# A nanobody against an ABM domain-containing protein

The binder covers a mixed surface on its target, a bacterial ABM domain-containing protein. Helices and strands supply hydrophobic side chains and several lysines, and a long loop leads into a strand near the C-terminus.

Target sequence: MFVMQAKFEIEKEHEERLERKAQNNKREIENAEGLLSYECWRRELKETVEYAFVSKWETQNHFKAWISREEHVNQHKAANAQRKEGIIDPVKMKKTLHSYEVLNEGLQIQA

Starting nanobody (VHH): QVQLQESGGGLVQPGGSLRLSCAASGFTFRKYDMYWVRQAPEKGLEWVSTIESFDGDIYYKDSVKGRFTVSRDNAKNTLYLQMNSLKPEDAAQYYCARPYSPNWSYFRETYRGQGTQVTVSS

Here is the predicted structure of the unmutated complex.
């Protein structure tokens, strides 16, 4: 099994950007082939907030196939972004991606 | 070595359209957020659009919303900007821009190409 942890950190006043990203990511991933679980984790730091999007896959190839769909999704996202109202200023965002393999079942606790 | 080459600029009338391209090489293109930025005479560097790498989220400066469309083709290592309904205020040198690292997204802290000139005149 393969796990991707994608972390995004932004200033607290701009948390809405991460809330929107979380909703978009849930919608795009929920029917992905080979997806076993998906969670979004939040923590608050002194001046920032961090969201971690954690997806578990049957294999790394299932994840690679899903992430490679970006070219099709970009066309739809471009249309949606054009319909937004209000001023969107550029915001600094820290992004950290880590991938993991899940160790054998002898190290897991069944729920 | 990071290389970014913009093309597709030119002279158009108000209301016209242009499609800019940015050919990227020397780095893993799909891992980086990408920006379009522009600079007009006597103005600082102005952010135009962002397309994010992991999830493909897209953002536009308010004054170009509904007229400009950013896209990327990760297989061709190319970033695009479709510009419709061009106005005189859009005239500038346009640059594609890549953050210094894949872990930090801010348009001012970027490598940029040599740019392509967009001129809008009646």
């Amino acid at each position: 099994m393969f796990v991707m942890q994608a972390k995004f950190e932004i200033e607290k006043e701009h948390e809405e950007r991460l809330e929107r990203k979380a909703q978009n990511n849930k919608r795009e991933i929920e029917n992905a082939e080979g997806l076993l679980s998906y969670e979004c984790w939040r923590r608050e730091l002194k001046e920032t907030v961090e969201y971690a999007f954690v997806s578990k896959w049957e294999t790394q190839n299932h994840f690679k196939a899903w992430i490679s769909r970006e070219e099709h999704v970009n066309q739809h996202k471009a249309a949606n972004a054009q319909r937004k109202e209000g001023i969107i200023d550029p915001v600094k965002m820290k992004k950290t991606l880590h991938s993991y393999e899940v160790l054998n079942e002898g190290l897991q606790i069944q729920a | 070595q990071v290389q970014l080459q913009e093309s597709g600029g030119g002279l158009v009338q108000p209301g016209g359209s242009l499609r800019l391209s940015c050919a990227a090489s020397g780095f893993t293109f799909r891992k980086y957020d990408m920006y379009w930025v522009r600079q007009a005479p006597e103005k600082g560097l102005e952010w135009v659009s962002t397309i994010e790498s992991f999830d493909g989220d897209i953002y536009y400066k308010d004054s170009v919303k509904g007229r400009f469309t950013v896209s990327r083709d990760n297989a061709k290592n190319t970033l695009y900007l479709q510009m419709n309904s061009l106005k005189p205020e859009d005239a500038a040198q346009y640059y594609c821009a890549r953050p210094y690292s894949p872990n930090w997204s801010y348009f001012r802290e970027t490598y940029r190409g040599q740019g392509t000139q967009v001129t809008v005149s009646s």

Numbering runs sequentially along each chain and follows no antibody scheme. All structures and binding outcomes here are computed predictions, not measurements.

At the start, the nanobody's CDR2 meets both charged and hydrophobic residues, its CDR3 runs along target Pro90 to Lys95, and its framework adds further contacts. Each mutant makes one replacement in the incumbent, the best binder design so far, and is compared with it.

## 1. Ser105Tyr

Basically, Ser105Tyr pushes predicted binding sharply downward. Ser105, in CDR3, rests against target Met93, and their backbones share a hydrogen bond. With tyrosine, the binder cannot be placed reliably. A bulky ring may not fit where the backbones run so close.

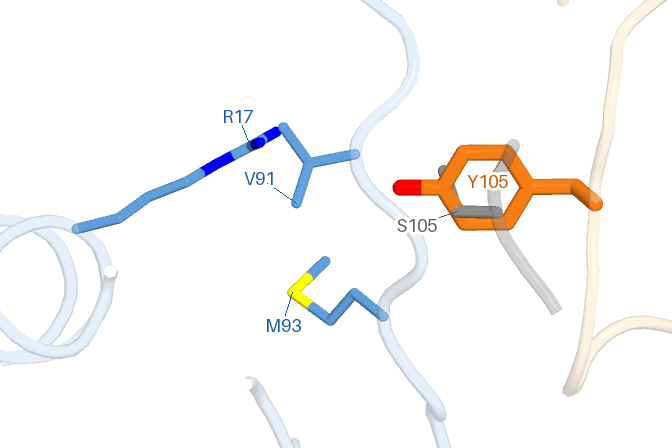
Ser105Tyr is shown with the old side chain in gray, the new one in orange, and target Arg17, Val91 and Met93 in blue. Dashes in these pictures mark polar contacts in a single prediction; the text follows the consensus of the predictions, so the two can differ.

## 2. Asp57Phe

If the binder takes on Asp57Phe, its engagement with the target is predicted to be severely impaired. Asp57, in CDR2, forms salt bridges with target Lys21 and Lys77. The mutant has no trustworthy pose, plausibly because a neutral ring cannot balance those lysines.

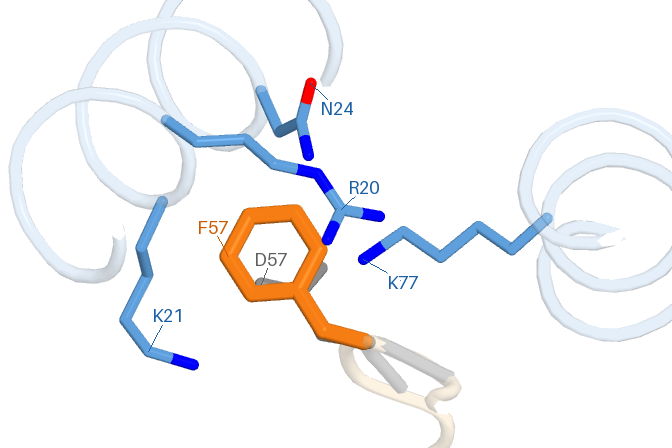
Asp57Phe is laid onto the incumbent's pose beside target Arg20, Lys21, Asn24 and Lys77.

## 3. Asp57Asn

Our model suggests that Asp57Asn greatly hinders recognition of the target. Asparagine keeps roughly the shape of aspartate but cannot form salt bridges with target Lys21 and Lys77, and no clear binding mode emerges. This points to the charge itself as important.

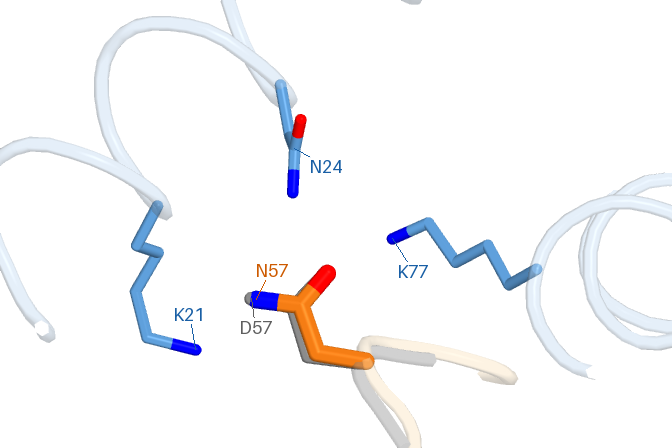
Asp57Asn is overlaid on the incumbent's pose with target Lys21, Asn24 and Lys77.

## 4. Ser105Gly

Ser105Gly versus the incumbent: much weaker predicted binding. Glycine removes the side chain that touches target Met93, and the complex becomes uncertain. Bulk cannot be the problem here, but added flexibility may loosen the backbone pairing.

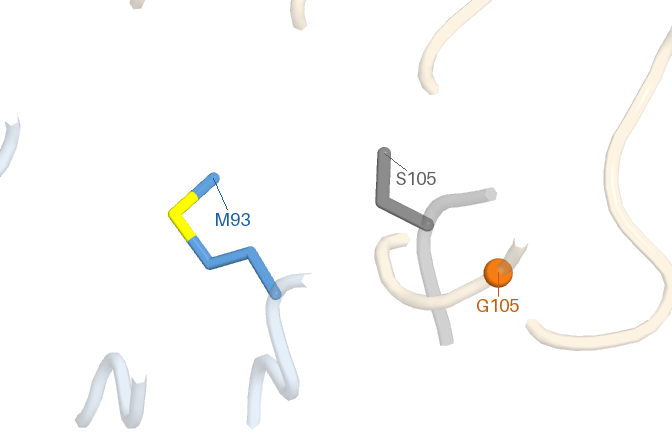
Ser105Gly appears next to target Met93.

## 5. Glu52Pro

In short, Glu52Pro drives modelled binding far down. Glu52, in CDR2, makes salt bridges with target Arg17 and Lys21, whereas the mutant finds no dependable placement. Proline both removes the charge and restricts the backbone, and either could be responsible.

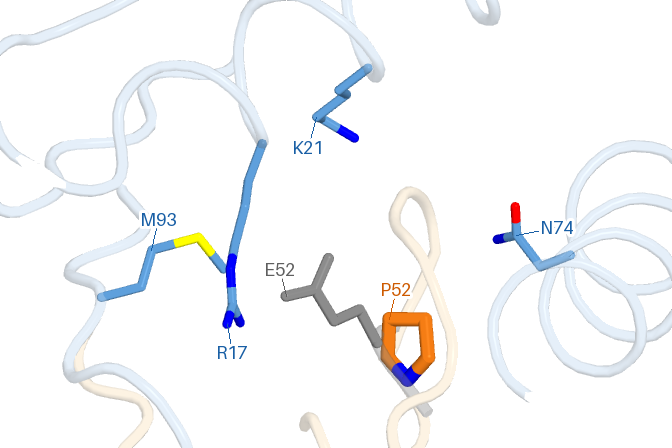
Glu52Pro is drawn with target Arg17, Lys21, Asn74 and Met93.

## 6. Ser105Trp

With Ser105Trp, engagement is expected to suffer badly. The largest side chain replaces the serine beside target Met93, leaving no reliable pose. Taken with tyrosine and glycine, this suggests that the position needs a small residue with less freedom than glycine.

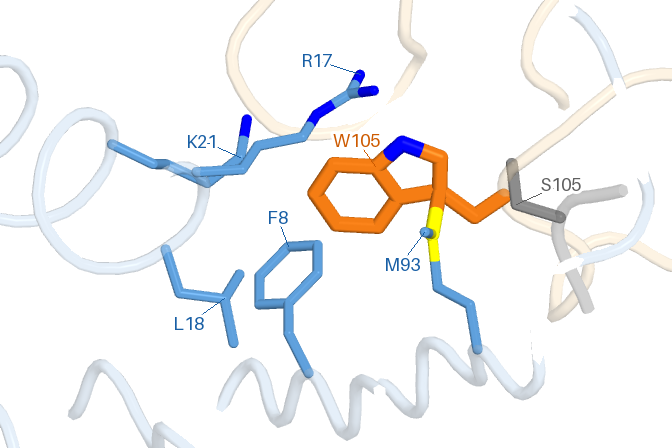
Ser105Trp appears among target Phe8, Arg17, Leu18, Lys21 and Met93.

## 7. Pro102Asp

The model suggests that Pro102Asp enhances recognition, and this mutant becomes the incumbent. At this CDR3 position, proline and aspartate alike only graze target Lys95, so direct contacts do not explain the gain.

Elsewhere, the backbones of binder Lys31 and Gly66 gain hydrogen bonds to target Lys95 and Gln82, respectively. Binder Tyr106 now reaches target Val91, while binder Ser105 loses its packing against target Met93. Removing proline may let the loop settle differently, and a negative charge may suit the lysine-rich surroundings.

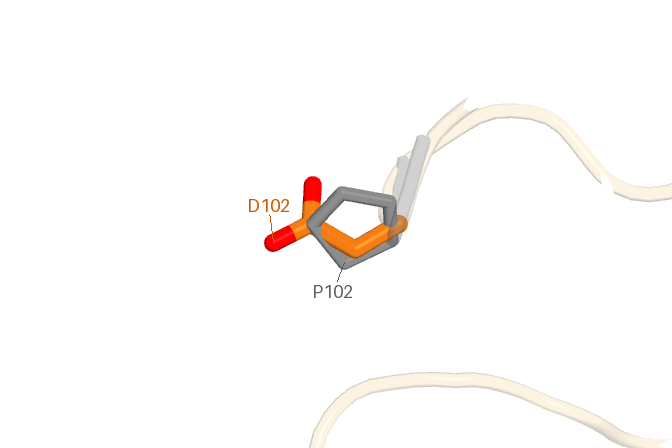
Pro102Asp is shown alone, with no target residue close enough to draw.

## 8. Tyr106Phe

Against the new incumbent, Tyr106Phe is computed to bind much more weakly. Tyr106, in CDR3, lies against target Val91 and Lys92, but phenylalanine keeps only Lys92. Binder Lys31, Ile58 and Tyr60 also lose their respective contacts with target Lys95, Ala81 and Gln82. The hydroxyl may help seat the binder, although no hydrogen bond partner is evident.

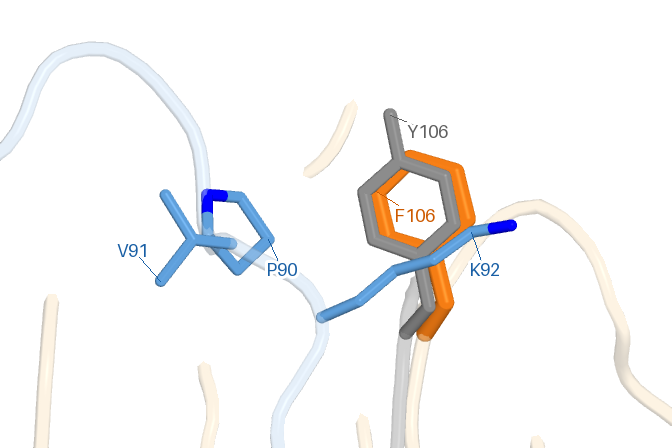
Tyr106Phe is shown with target Pro90, Val91 and Lys92.

## 9. Tyr106Ser

Basically, Tyr106Ser sends predicted binding steeply downward. Serine offers a hydroxyl but no ring to lay against target Val91 and Lys92, and the binder's position becomes unclear. A hydroxyl on so short a side chain seems insufficient.

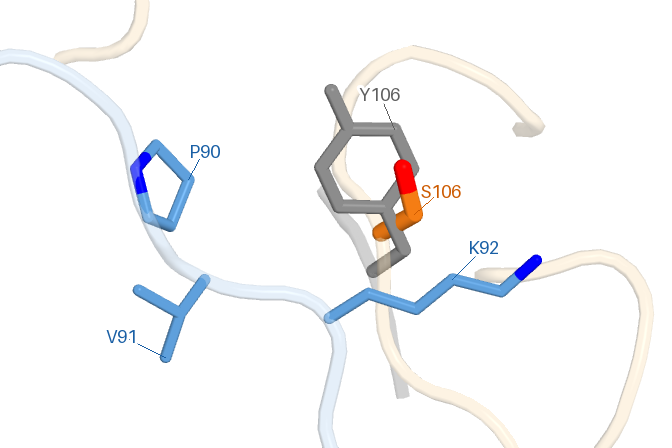
Tyr106Ser appears beside target Pro90, Val91 and Lys92.

## 10. Tyr106Trp

If the binder takes on Tyr106Trp, its modelled engagement is greatly impaired. No credible arrangement replaces tyrosine's fit against target Val91 and Lys92. Aromatic character alone is apparently not enough, and the indole may be too wide.

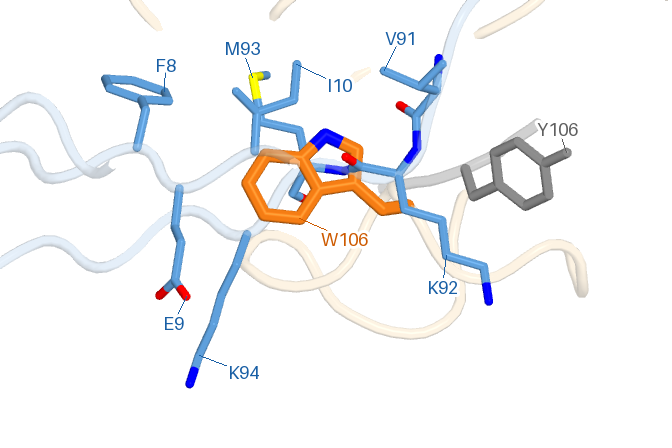
Tyr106Trp is laid onto the incumbent's pose with target Phe8, Glu9, Ile10, Val91, Lys92, Met93 and Lys94.

## 11. Tyr106Asp

Our model suggests that Tyr106Asp hinders recognition, though less severely than the preceding replacements here. Aspartate gives up target Val91 but stays against target Lys92 and forms a salt bridge with it. Meanwhile, binder Glu109 loses its own bridge to that lysine. The new ion pair may soften the loss of the ring, but it only replaces an existing one.

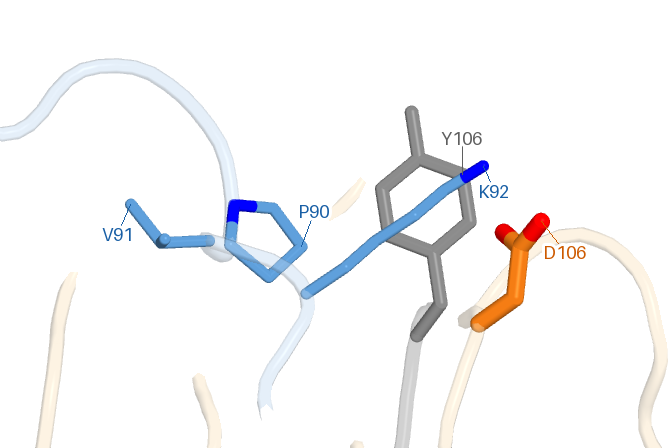
Tyr106Asp is drawn with target Pro90, Val91 and Lys92.

## 12. Asn103Glu

Asn103Glu versus the incumbent: far weaker in prediction. Asn103, in CDR3, pairs backbone to backbone with target Lys95, and the mutant yields no convincing complex. An acid near a lysine looks attractive, but glutamate may disturb the loop shape that allows this pairing.

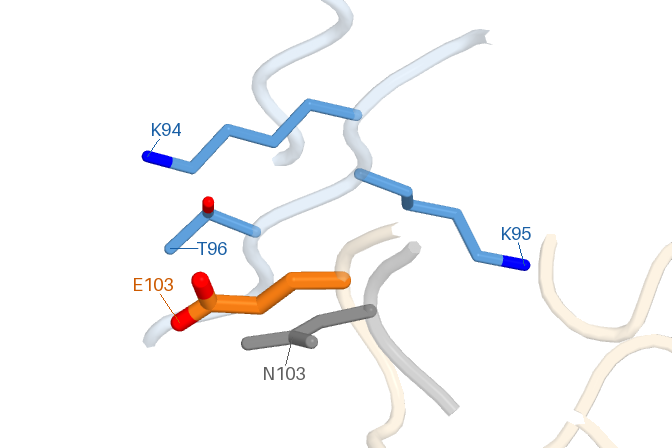
Asn103Glu is shown near target Lys94, Lys95 and Thr96.

## 13. Asp57Ser

Put simply, Asp57Ser pushes computed binding far lower. Aspartate bridges target Lys21 and Lys77 and also leans on the latter, while serine leaves the pose unresolved. As with phenylalanine and asparagine, the missing negative charge is the likely cause.

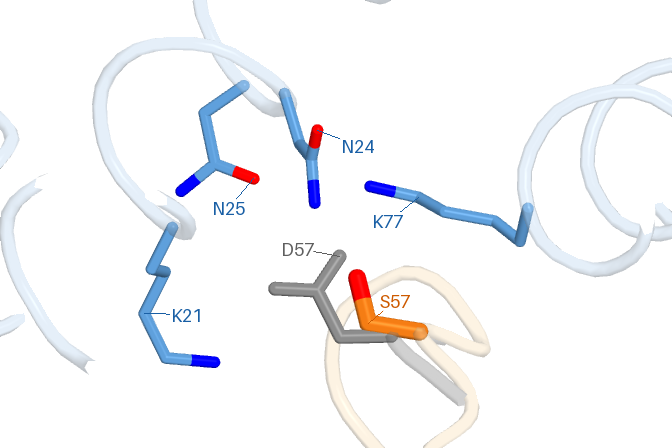
Asp57Ser is overlaid on the incumbent's pose with target Lys21, Asn24, Asn25 and Lys77.

## 14. Trp104Arg

With Trp104Arg, engagement is expected to be heavily impaired. Trp104, in CDR3, spreads across target Lys92, Met93 and Lys94, and the mutant cannot be positioned with confidence. Arginine probably costs that broad packing surface while bringing positive charge close to the lysines.

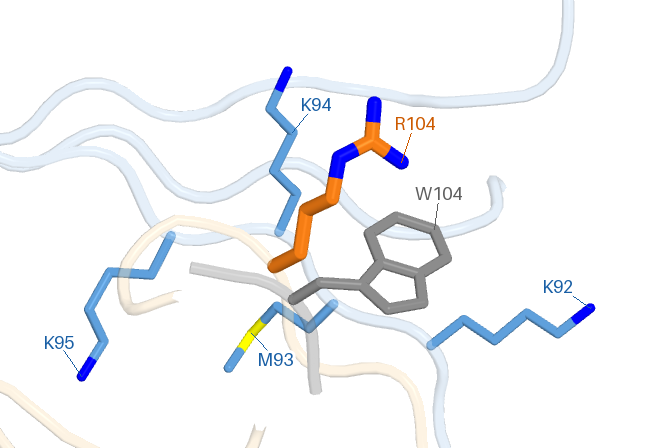
Trp104Arg appears with target Lys92, Met93, Lys94 and Lys95.

## 15. Asn103Ser

The model indicates that Asn103Ser strongly hinders recognition. Serine could in principle keep the backbone hydrogen bond to target Lys95, yet no dependable pose results, so that contact does not explain the loss. Since glutamate also fares badly, asparagine may specifically support the loop's shape.

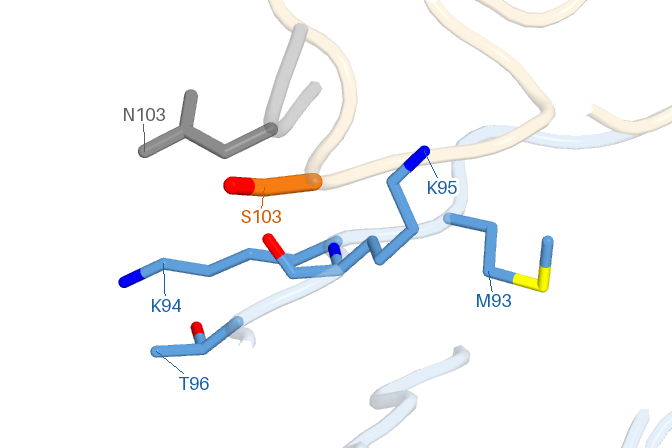
Asn103Ser is laid onto the incumbent's pose beside target Met93, Lys94, Lys95 and Thr96.

## 16. Asp55Leu

Asp55Leu versus the incumbent: stronger predicted binding, so it is carried forward alongside Pro102Asp. Asp55, in CDR2, forms a salt bridge with target Lys21 and a hydrogen bond to target Asn25. Leucine gives these up, still touches Asn25, and nestles against target Phe8, Phe53 and Trp66. Its backbone also hydrogen-bonds to target Lys77.

Elsewhere, binder Trp47 gains contact with target Ile88, while binder Lys31 loses its hydrogen bond to target Lys95 and binder Tyr59 leaves target Arg17. Covering the aromatic patch probably outweighs the losses, especially as binder Glu52 and Asp57 still pair with target Lys21.

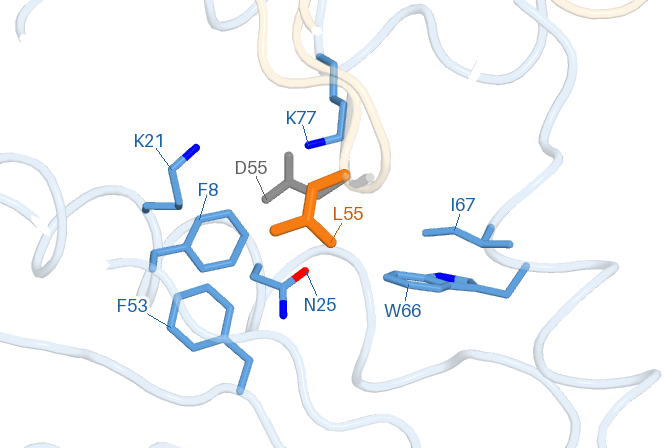
Asp55Leu is shown among target Phe8, Lys21, Asn25, Phe53, Trp66, Ile67 and Lys77.

## 17. Tyr106Ala

Basically, Tyr106Ala pulls predicted binding a long way down. In the current incumbent, tyrosine lies along target Pro90, Val91 and Lys92, and with alanine no reliable complex emerges. A methyl group presumably cannot cover that stretch of loop.

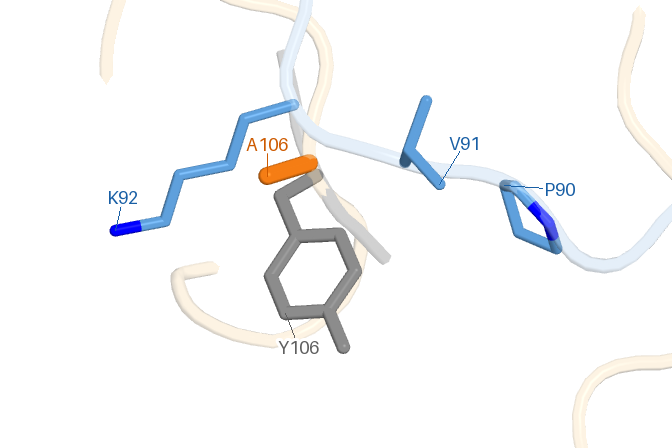
Tyr106Ala is overlaid on the incumbent's pose with target Pro90, Val91 and Lys92.

## The resulting design

The best design carries Asp55Leu and Pro102Asp. It is predicted to bind far better than the starting nanobody, with moderate confidence in the modelled interface.

Final sequence: QVQLQESGGGLVQPGGSLRLSCAASGFTFRKYDMYWVRQAPEKGLEWVSTIESFLGDIYYKDSVKGRFTVSRDNAKNTLYLQMNSLKPEDAAQYYCARPYSDNWSYFRETYRGQGTQVTVSS

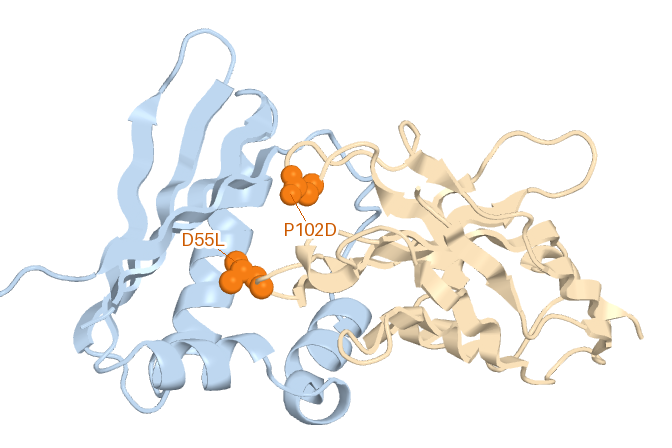
The whole final complex shows the target in pale blue and the binder in pale orange, with the changed side chains, Leu55 and Asp102, as orange spheres.

## What this target wants from a binder

In CDR2, the predictions favor acids at binder positions 52 and 57, facing target Lys21 and, for Asp57, also Lys77. They favor leucine at position 55, where the target's aromatic patch is within reach. Neighboring binder Phe54, never varied, covers target Met4, Ala6, Phe63, Ile67 and Leu97. A salt bridge can therefore be worth trading when hydrophobic packing is available and the lysine keeps other partners.

In CDR3, they favor aspartate over proline at position 102, followed by Asn103, Trp104, Ser105 and Tyr106. The asparagine and serine pair with the backbone of target Lys95 and Met93, while the aromatic rings cover target Pro90 to Lys94.

The predictions argue against neutralizing binder Asp57, placing proline at 52 or arginine at 104, and using glycine or a large ring at 105. Even modest replacements of Asn103 or Tyr106 are disfavored, down to the removal of the tyrosine's hydroxyl.